How can a small protein hold on to a surface built from strands, helices and loops? Every group it covers must give up its water, and the binder has to offer suitable chemistry in return. Our target is the virulence factor mviM homolog from Enterobacterales, possibly just one domain of it.

Target sequence: MSKLRIGVVGLGGIAQKAYLPILSQAVDWQLVGGFSPNQQKAQPVCDSYRMPYFSRLDSLAQQCDAVFVHSSTASHFQVVGELLAQGVHVYVDKPLAETLDQGEQLIELAAKQGVALMVGFNRRFAPLYRQLKQQMQLPASIRMDKHRANSVGPKDLRFNLAG

Starting minibinder, 70 residues: RRRDVDVFLVRLLERDPRTGRLQVVREVEVVRPPDPARRNRRYIGAILRIIARAHRGRIPLFVEAERVRR

Structure prediction before any mutation:
């Protein structure tokens, strides 16, 4: 089976501290390259992770199955939108977008393109994302079993998302 | 003796073609070990597995990941 081709947009502190050290390990995927608008700052980061720098987002997208987006929130609507429109799976740092309308447009585009759109949350939902969920689905389907969060036990081994 | 162990709840959402509404089709708990590097590896690995499944099945997914403390 061919490896999943992964790109990175946004090469600042979050990408360098949390994502690139893992993505560069090239286990069951291929790290294709990175993009950010400031080539002078981005090129050394790409070199240190032994991946190509891409000067245009569309060029990176053409080489990728999926892209991790760690750029500024203000850039999310344009960047994620362009990636989804090209049929690329997207992981993006919270929040998904600056407005509810933008967020809904991105979700609809992902559905149209048949690709995954994933939003990374750390400790709590962003207010914008919570509002988006309330407008788009019934709350009962989101309930969490909070009592499992108080312990590390055998059921934690059942839910194996390799980390 | 208490360890700071975070649990991530990853929800996969799919738009129901009949109603047009997003619904949760799968929830997975991910135990986070205290070591930040091992924690990030597990989290990112889970994201990549979800992407790989969506890629092979050509299934439009909306996925959210929530950090649940305790």
């Amino acid at each position: 089976m061919s490896k999943l081709r992964i790109g990175v947009v946004g090469l600042g502190g979050i990408a360098q501290k949390a994502y690139l050290p893992i993505l560069s390990q090239a286990v069951d995927w291929q790290l294709v390259g990175g993009f950010s608008p400031n080539q002078q700052k981005a090129q050394p980061v790409c070199d240190s992770y032994r991946m190509p720098y891409f000067s245009r987002l569309d060029s990176l997208a053409q080489q990728c199955d999926a892209v991790f987006v760690h750029s500024s929130t203000a850039s999310h609507f344009q960047v994620v939108g362009e990636l989804l429109a090209q049929g690329v799976h997207v992981y993006v740092d919270k929040p998904l977008a600056e407005t509810l309308d933008q967020g809904e447009q991105l979700i609809e585009l992902a559905a149209k393109q048949g690709v995954a759109l994933m939003v990374g949350f750390n400790r709590r939902f962003a207010p914008l994302y919570r509002q988006l969920k309330q407008q788009m689905q019934l709350p009962a389907s989101i309930r969490m079993d909070k009592h499992r969060a108080n312990s590390v036990g055998p059921k934690d081994l059942r839910f194996n998302l390799a980390g | 003796r208490r360890r700071d162990v975070d649990v991530f709840l990853v929800r996969l959402l799919e738009r129901d073609p009949r109603t047009g509404r997003l619904q949760v089709v799968r929830e997975v708990e991910v135990v986070r070990p205290p070591d930040p590097a091992r924690r990030n590896r597990r989290y990112i690995g889970a994201i990549l597995r979800i992407i790989a499944r969506a890629h092979r099945g050509r299934i439009p997914l909306f996925v959210e990941a929530e950090r649940v403390r305790r």

All structures here are computed, and the binding outcomes are judged from those models, not measured.

At the start, the binder lays its helix against target residues including F68, Y91 and M118, and pairs its third strand with the backbone of target L117 and V119. Each mutant is made from, and compared with, the best design so far, which we call the parent.

Would the R21I/R67K mutant bind better or worse than the parent? Prediction: neither, about the same. Binder position 21, on the second strand, has no steady target contact with either side chain. On the third strand, R67 lies against target R123, two positive charges together. Lysine keeps the charge and only grazes target F121. We keep the parent, as we do whenever a mutant fails to improve on it.

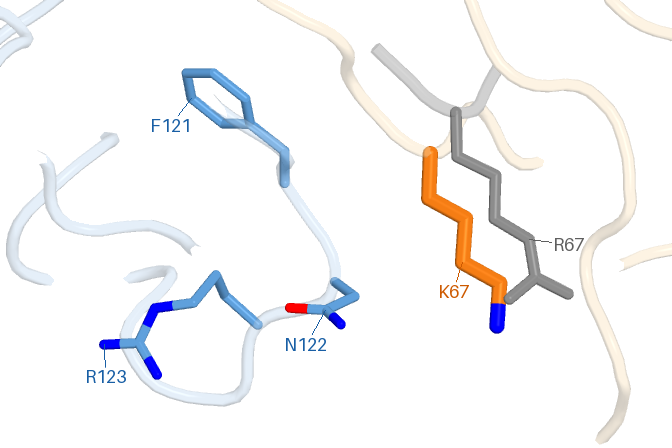
R67K near target F121 and R123, with the old side chain in gray, the new one in orange and target residues in blue. These views use one predicted model apiece and draw its polar contacts as dashes; the text goes by what most predictions agree on, which may be fewer bonds.

Good or bad for binding: Y43T/H55R? Prediction: bad. In the parent's helix, Y43 rests on target Y91 and hydrogen-bonds to it, while H55 does the same with target H89 and also touches L4 and D65. The mutant cannot be placed reliably on the target. Losing these fitted rings is a plausible cause, but we cannot divide the blame.

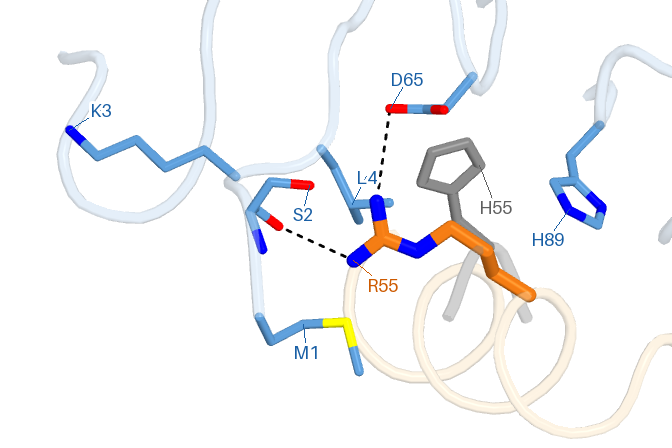
H55R with target L4, D65 and H89.

If the binder carried V24I, would its binding get stronger? Prediction: no, it would stay about the same. Binder V24, on the second strand, only brushes target S141, and isoleucine finds no lasting partner. The extra carbon apparently has nothing to cover.

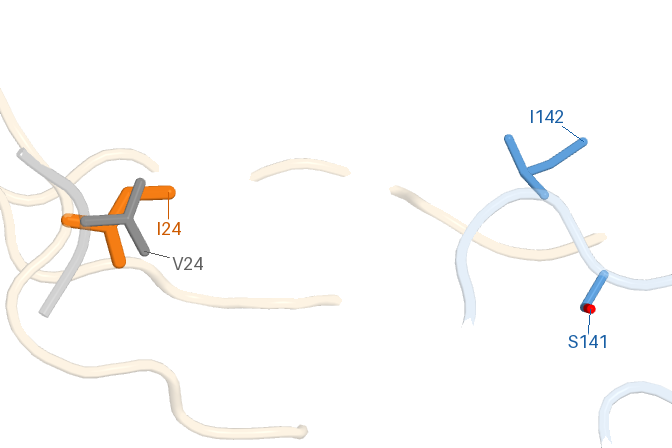
V24I with target S141 and I142.

Would E29G/L48E bind better or worse than the parent? Prediction: worse. Binder E29 hardly reaches target F159, but L48, on the helix, nestles against target I6, W29 and F68. No dependable pose emerges for the mutant. Burying a carboxylate among nonpolar groups is probably costly, though glycine may also loosen the second strand.

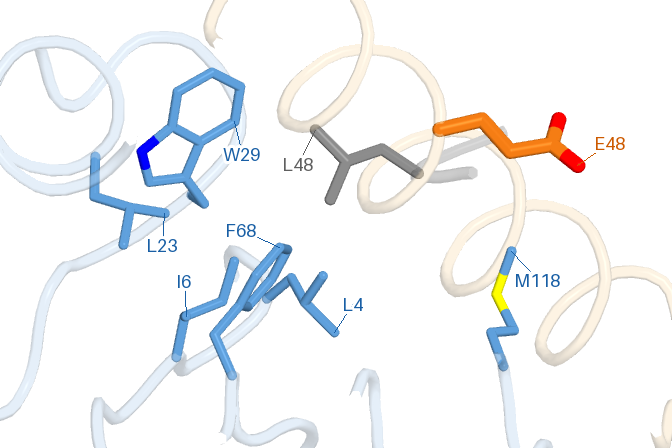
L48E with target I6, W29 and F68.

Is L61T/F62V good or bad for binding? Prediction: bad. On the binder's third strand, L61 touches target A116 and pairs with the backbone of L117, while F62 covers target I107, L117 and V119. The mutant's placement is uncertain. Both replacements generally suit strands, so lost nonpolar bulk is the likelier explanation.

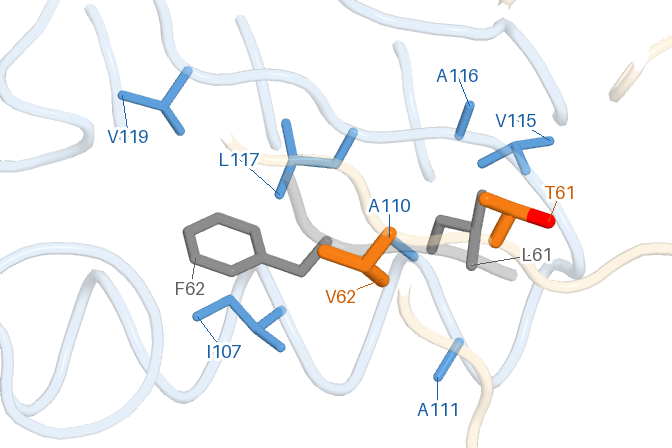
L61T/F62V with target I107, A116, L117 and V119.

If the binder carried R67V, would it hold more strongly? Prediction: yes, far more strongly. Binder position 67 no longer presses a positive charge against target R123, and valine merely skims target A126. The pose shifts, bringing binder I50 and R53 onto target F159. Since the lysine-bearing mutant brings no gain, relief of repulsion is a reasonable inference, perhaps helped by valine's preference for strands. R67V joins the parent.

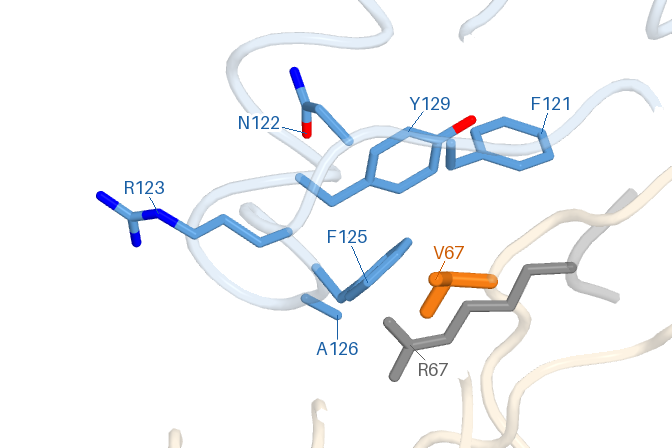
R67V with target F121, R123 and A126.

Would V63E/A65W bind better or worse than this parent? Prediction: far worse. Binder V63 makes backbone hydrogen bonds to target L117 and V119 and leans on M118. Binder A65 bonds to the backbone of target V119 and touches F121. The mutant has no trustworthy pose, so we can only suspect that the charge, the large ring or both disrupt the strand pairing.

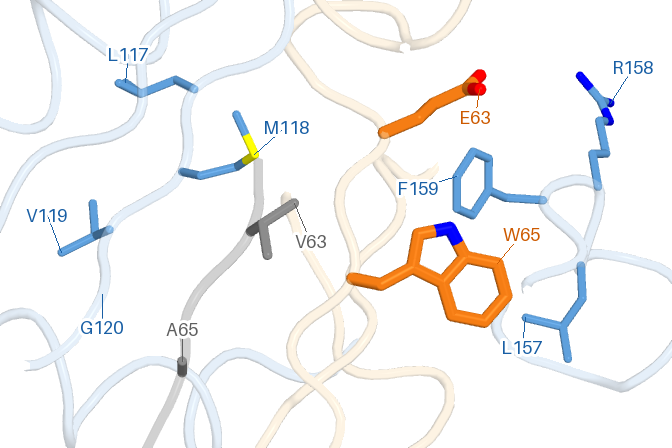
V63E/A65W laid onto the parent's pose, with target L117, M118 and V119.

Good or bad for binding: L22F? Prediction: bad. Leucine and phenylalanine both meet target I107 from the binder's second strand, but the pose moves and binder R53 leaves target F159. The larger ring may fit this spot less comfortably.

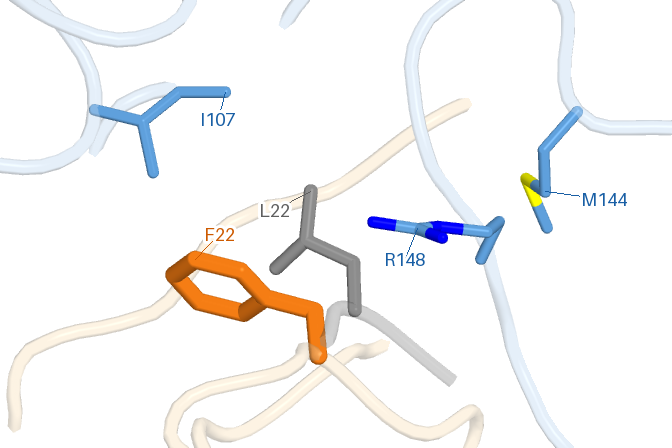
L22F with target I107, M144 and R148.

With D6Y/A65I, would binding get stronger? Prediction: yes, it would. Binder position 6, on the first strand, has no steady contact before or after. Binder I65 keeps the backbone bond to target V119 and lies against M118, where alanine touches F121. As the pose adjusts, binder R15 forms a salt bridge with target E104, and binder Y43 and P60 meet target Y19 and A111, respectively. A branched nonpolar residue plausibly suits the paired strand, but neither substitution is tested alone. Both are carried forward.

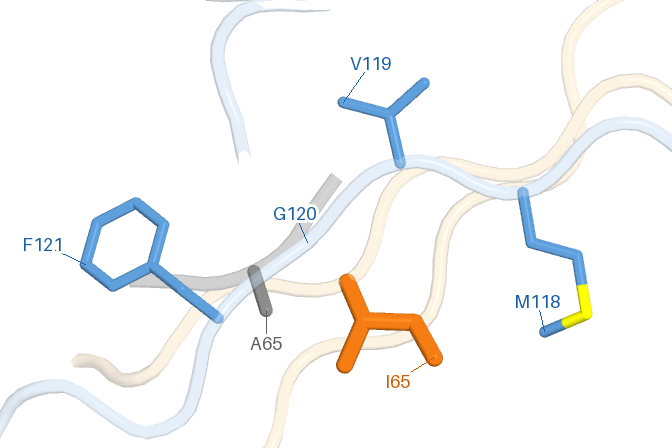
A65I with target M118, V119 and F121.

Would R32A/R41W bind better or worse than the parent? Prediction: better. Binder loop position 32 makes no steady contact either way. On the helix, R41 touches target I22, whereas tryptophan spans I22 and Q25; meanwhile binder Y43 loses target Y19. The broader ring is a tempting explanation, but this pair alone cannot assign credit. Both substitutions enter the parent.

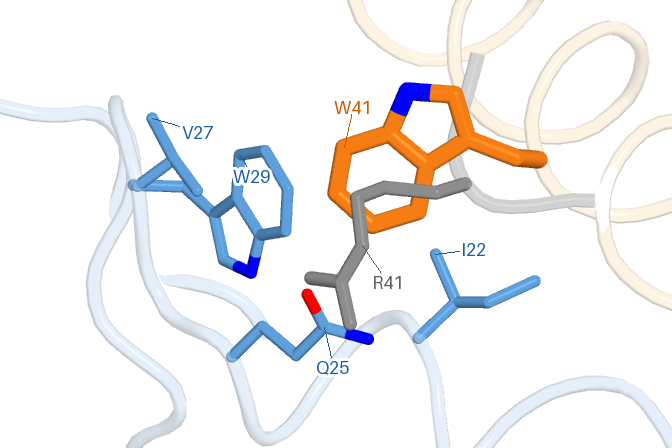
R41W with target I22 and Q25.

Good or bad for binding: L48V/I59K? Prediction: neither. Valine at binder position 48 keeps target I6, W29 and F68 but gives up L23, which binder I44 picks up. Binder N40 also gains target A18 and I22. Loop position 59 only skims the target with either side chain. The patch around position 48 seems to tolerate a smaller residue that stays nonpolar.

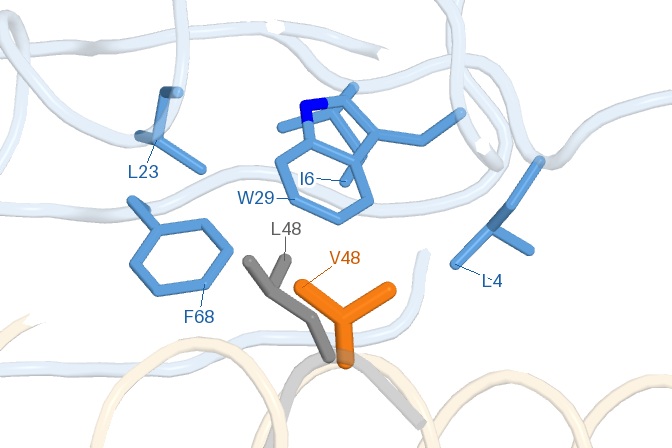
L48V with target I6, L23, W29 and F68.

If the binder carried W41R, would its binding strengthen? Prediction: no, it would stay about the same. The restored arginine keeps target I22 and loses Q25, while binder V30 gains target L161. Tryptophan therefore looks dispensable. R32A may have contributed to the earlier gain, though the contacts do not show how. The parent retains W41.

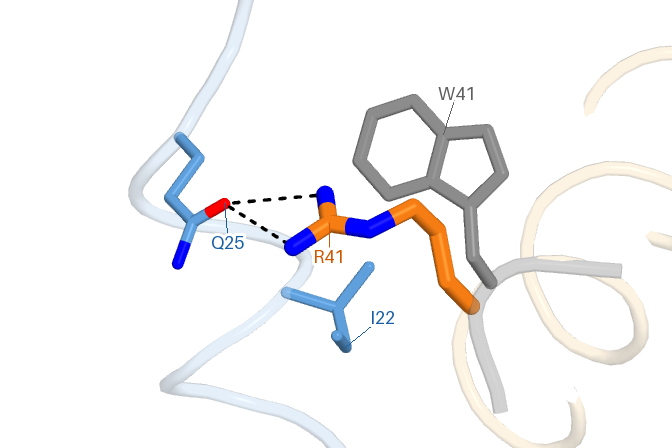
W41R with target I22 and Q25, the parent laid onto the mutant's pose.

Would V25I/R39K bind better or worse than the parent? Prediction: far worse. Binder V25, on the second strand, rests against target R148, and isoleucine loses that contact. Helix position 39 has no steady partner in either form. The binder adopts a different pose, and the local contacts do not explain why such mild substitutions do so much.

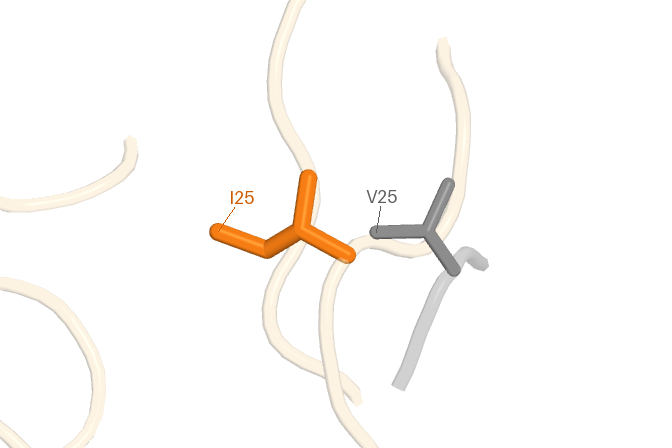
V25I, with the parent laid onto the mutant's pose.

Is R58G good or bad for binding? Prediction: neither good nor bad. This binder loop residue just grazes target G114 as arginine or glycine, suggesting that its side chain adds little.

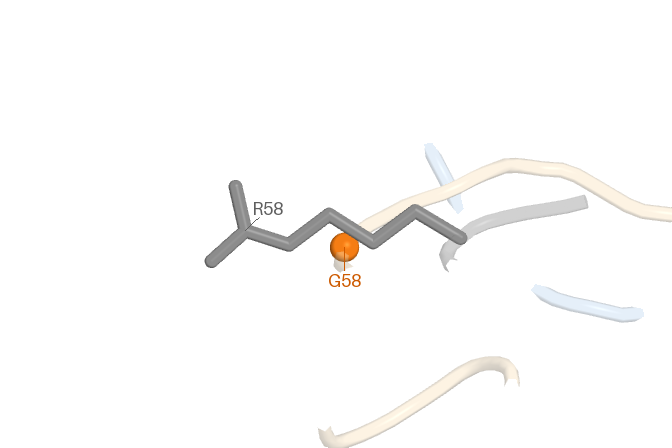
R58G, with no target residue near enough to draw.

Would L22F strengthen binding in the present parent? Prediction: no, it would weaken it. Again both side chains contact target I107, and again the pose shifts. The same result in two backgrounds supports a preference for leucine's shape, although no lost contact accounts for it here.

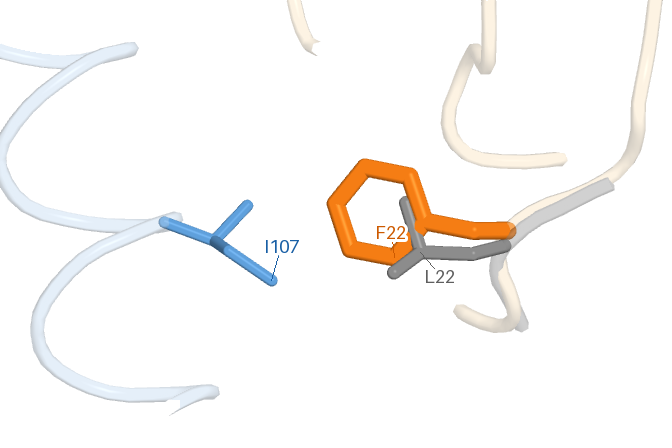
L22F with target I107, the parent laid onto the mutant's pose.

Would Q23Y bind better or worse than the parent? Prediction: worse. This second-strand position trades a faint touch on target H147 for one on M144. Elsewhere, binder R15 loses its salt bridge to target E104, binder L61 loses a backbone bond to target V115, and binder F62 leaves target V119 for A110 and A111. The cost probably comes from these more distant changes.

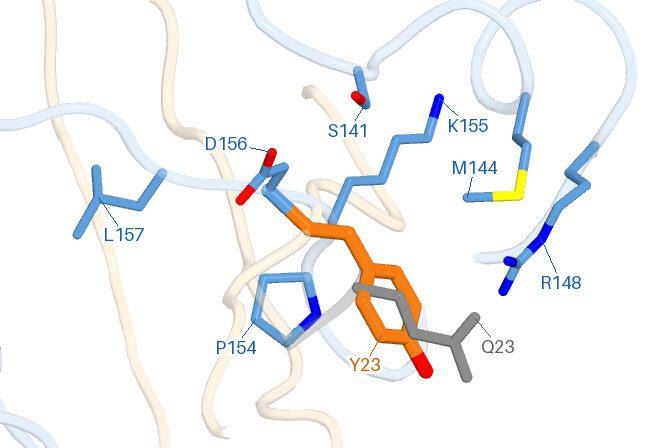
Q23Y with target M144, R148 and L157.

Good or bad for binding: V24L? Prediction: bad. Binder V24 now lightly touches target M144 and H147, while leucine holds no steady contact, and binder I65 gains target G120. These small changes explain little. Isoleucine is neutral in an earlier parent, so perhaps this strand prefers branching next to the backbone.

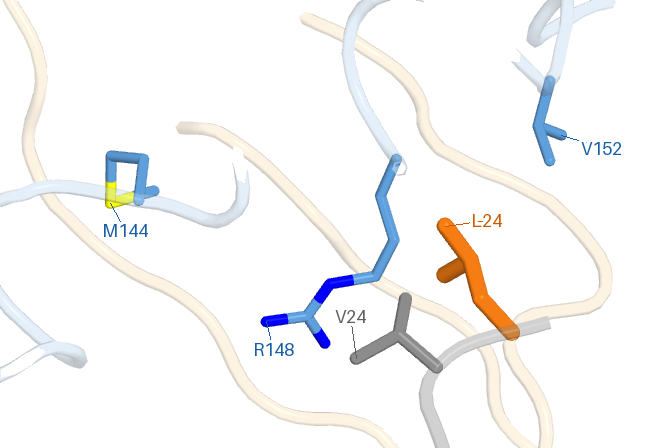
V24L with target M144, R148 and V152.

If the binder carried I44T/V67Y, would binding get stronger? Prediction: no, it would weaken instead. On the binder's helix, I44 covers target Y19 and I22, whereas threonine meets I22 and F68, and binder N40 gains target I22. Binder V67 by now lies against target F121 and F125; tyrosine exchanges that packing for a backbone hydrogen bond to F121. Poorer nonpolar contact at either position could be responsible.

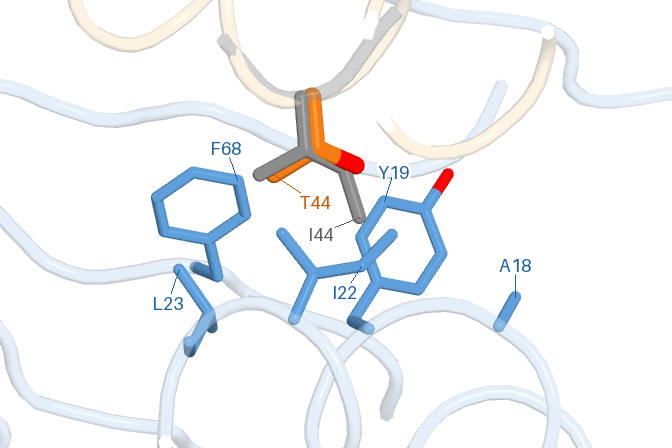
I44T with target Y19, I22 and F68.

The best design overall carries D6Y/R32A/R41W/A65I/R67V. It is predicted to bind far better than the start, with a confidently modelled interface.

Final sequence: RRRDVYVFLVRLLERDPRTGRLQVVREVEVVAPPDPARRNWRYIGAILRIIARAHRGRIPLFVEIEVVRR

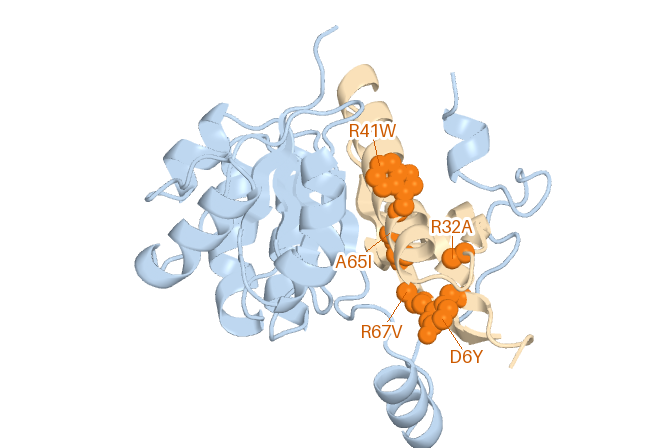
The final complex, with the target in pale blue, the binder in pale orange and side chains that differ from the start as orange spheres.

So what does this target want? The predictions favor a binder helix with a nonpolar face, where I44, I47, L48 and I51 cover the target surface around I6, I22, W29, F68 and M118. Beside them, binder Y43 and H55 offer rings that both pack and hydrogen-bond. Binder position 48 appears to accept valine, and position 41 takes arginine or tryptophan.

They also favor a third strand paired with the backbone of target V115, L117 and V119, bearing the binder's nonpolar L61, F62, V63 and I65. The clearest single gain comes from a small, uncharged valine at binder position 67. On the second strand, they favor keeping L22, Q23, V24 and V25, since added bulk there brings no benefit and often a loss.

The models argue against a positive charge beside target R123. Less certainly, because those substitutions come in pairs, they argue against glutamate at binder positions 48 and 63, large rings at 65 and 67, and smaller side chains at 43, 44, 61 and 62.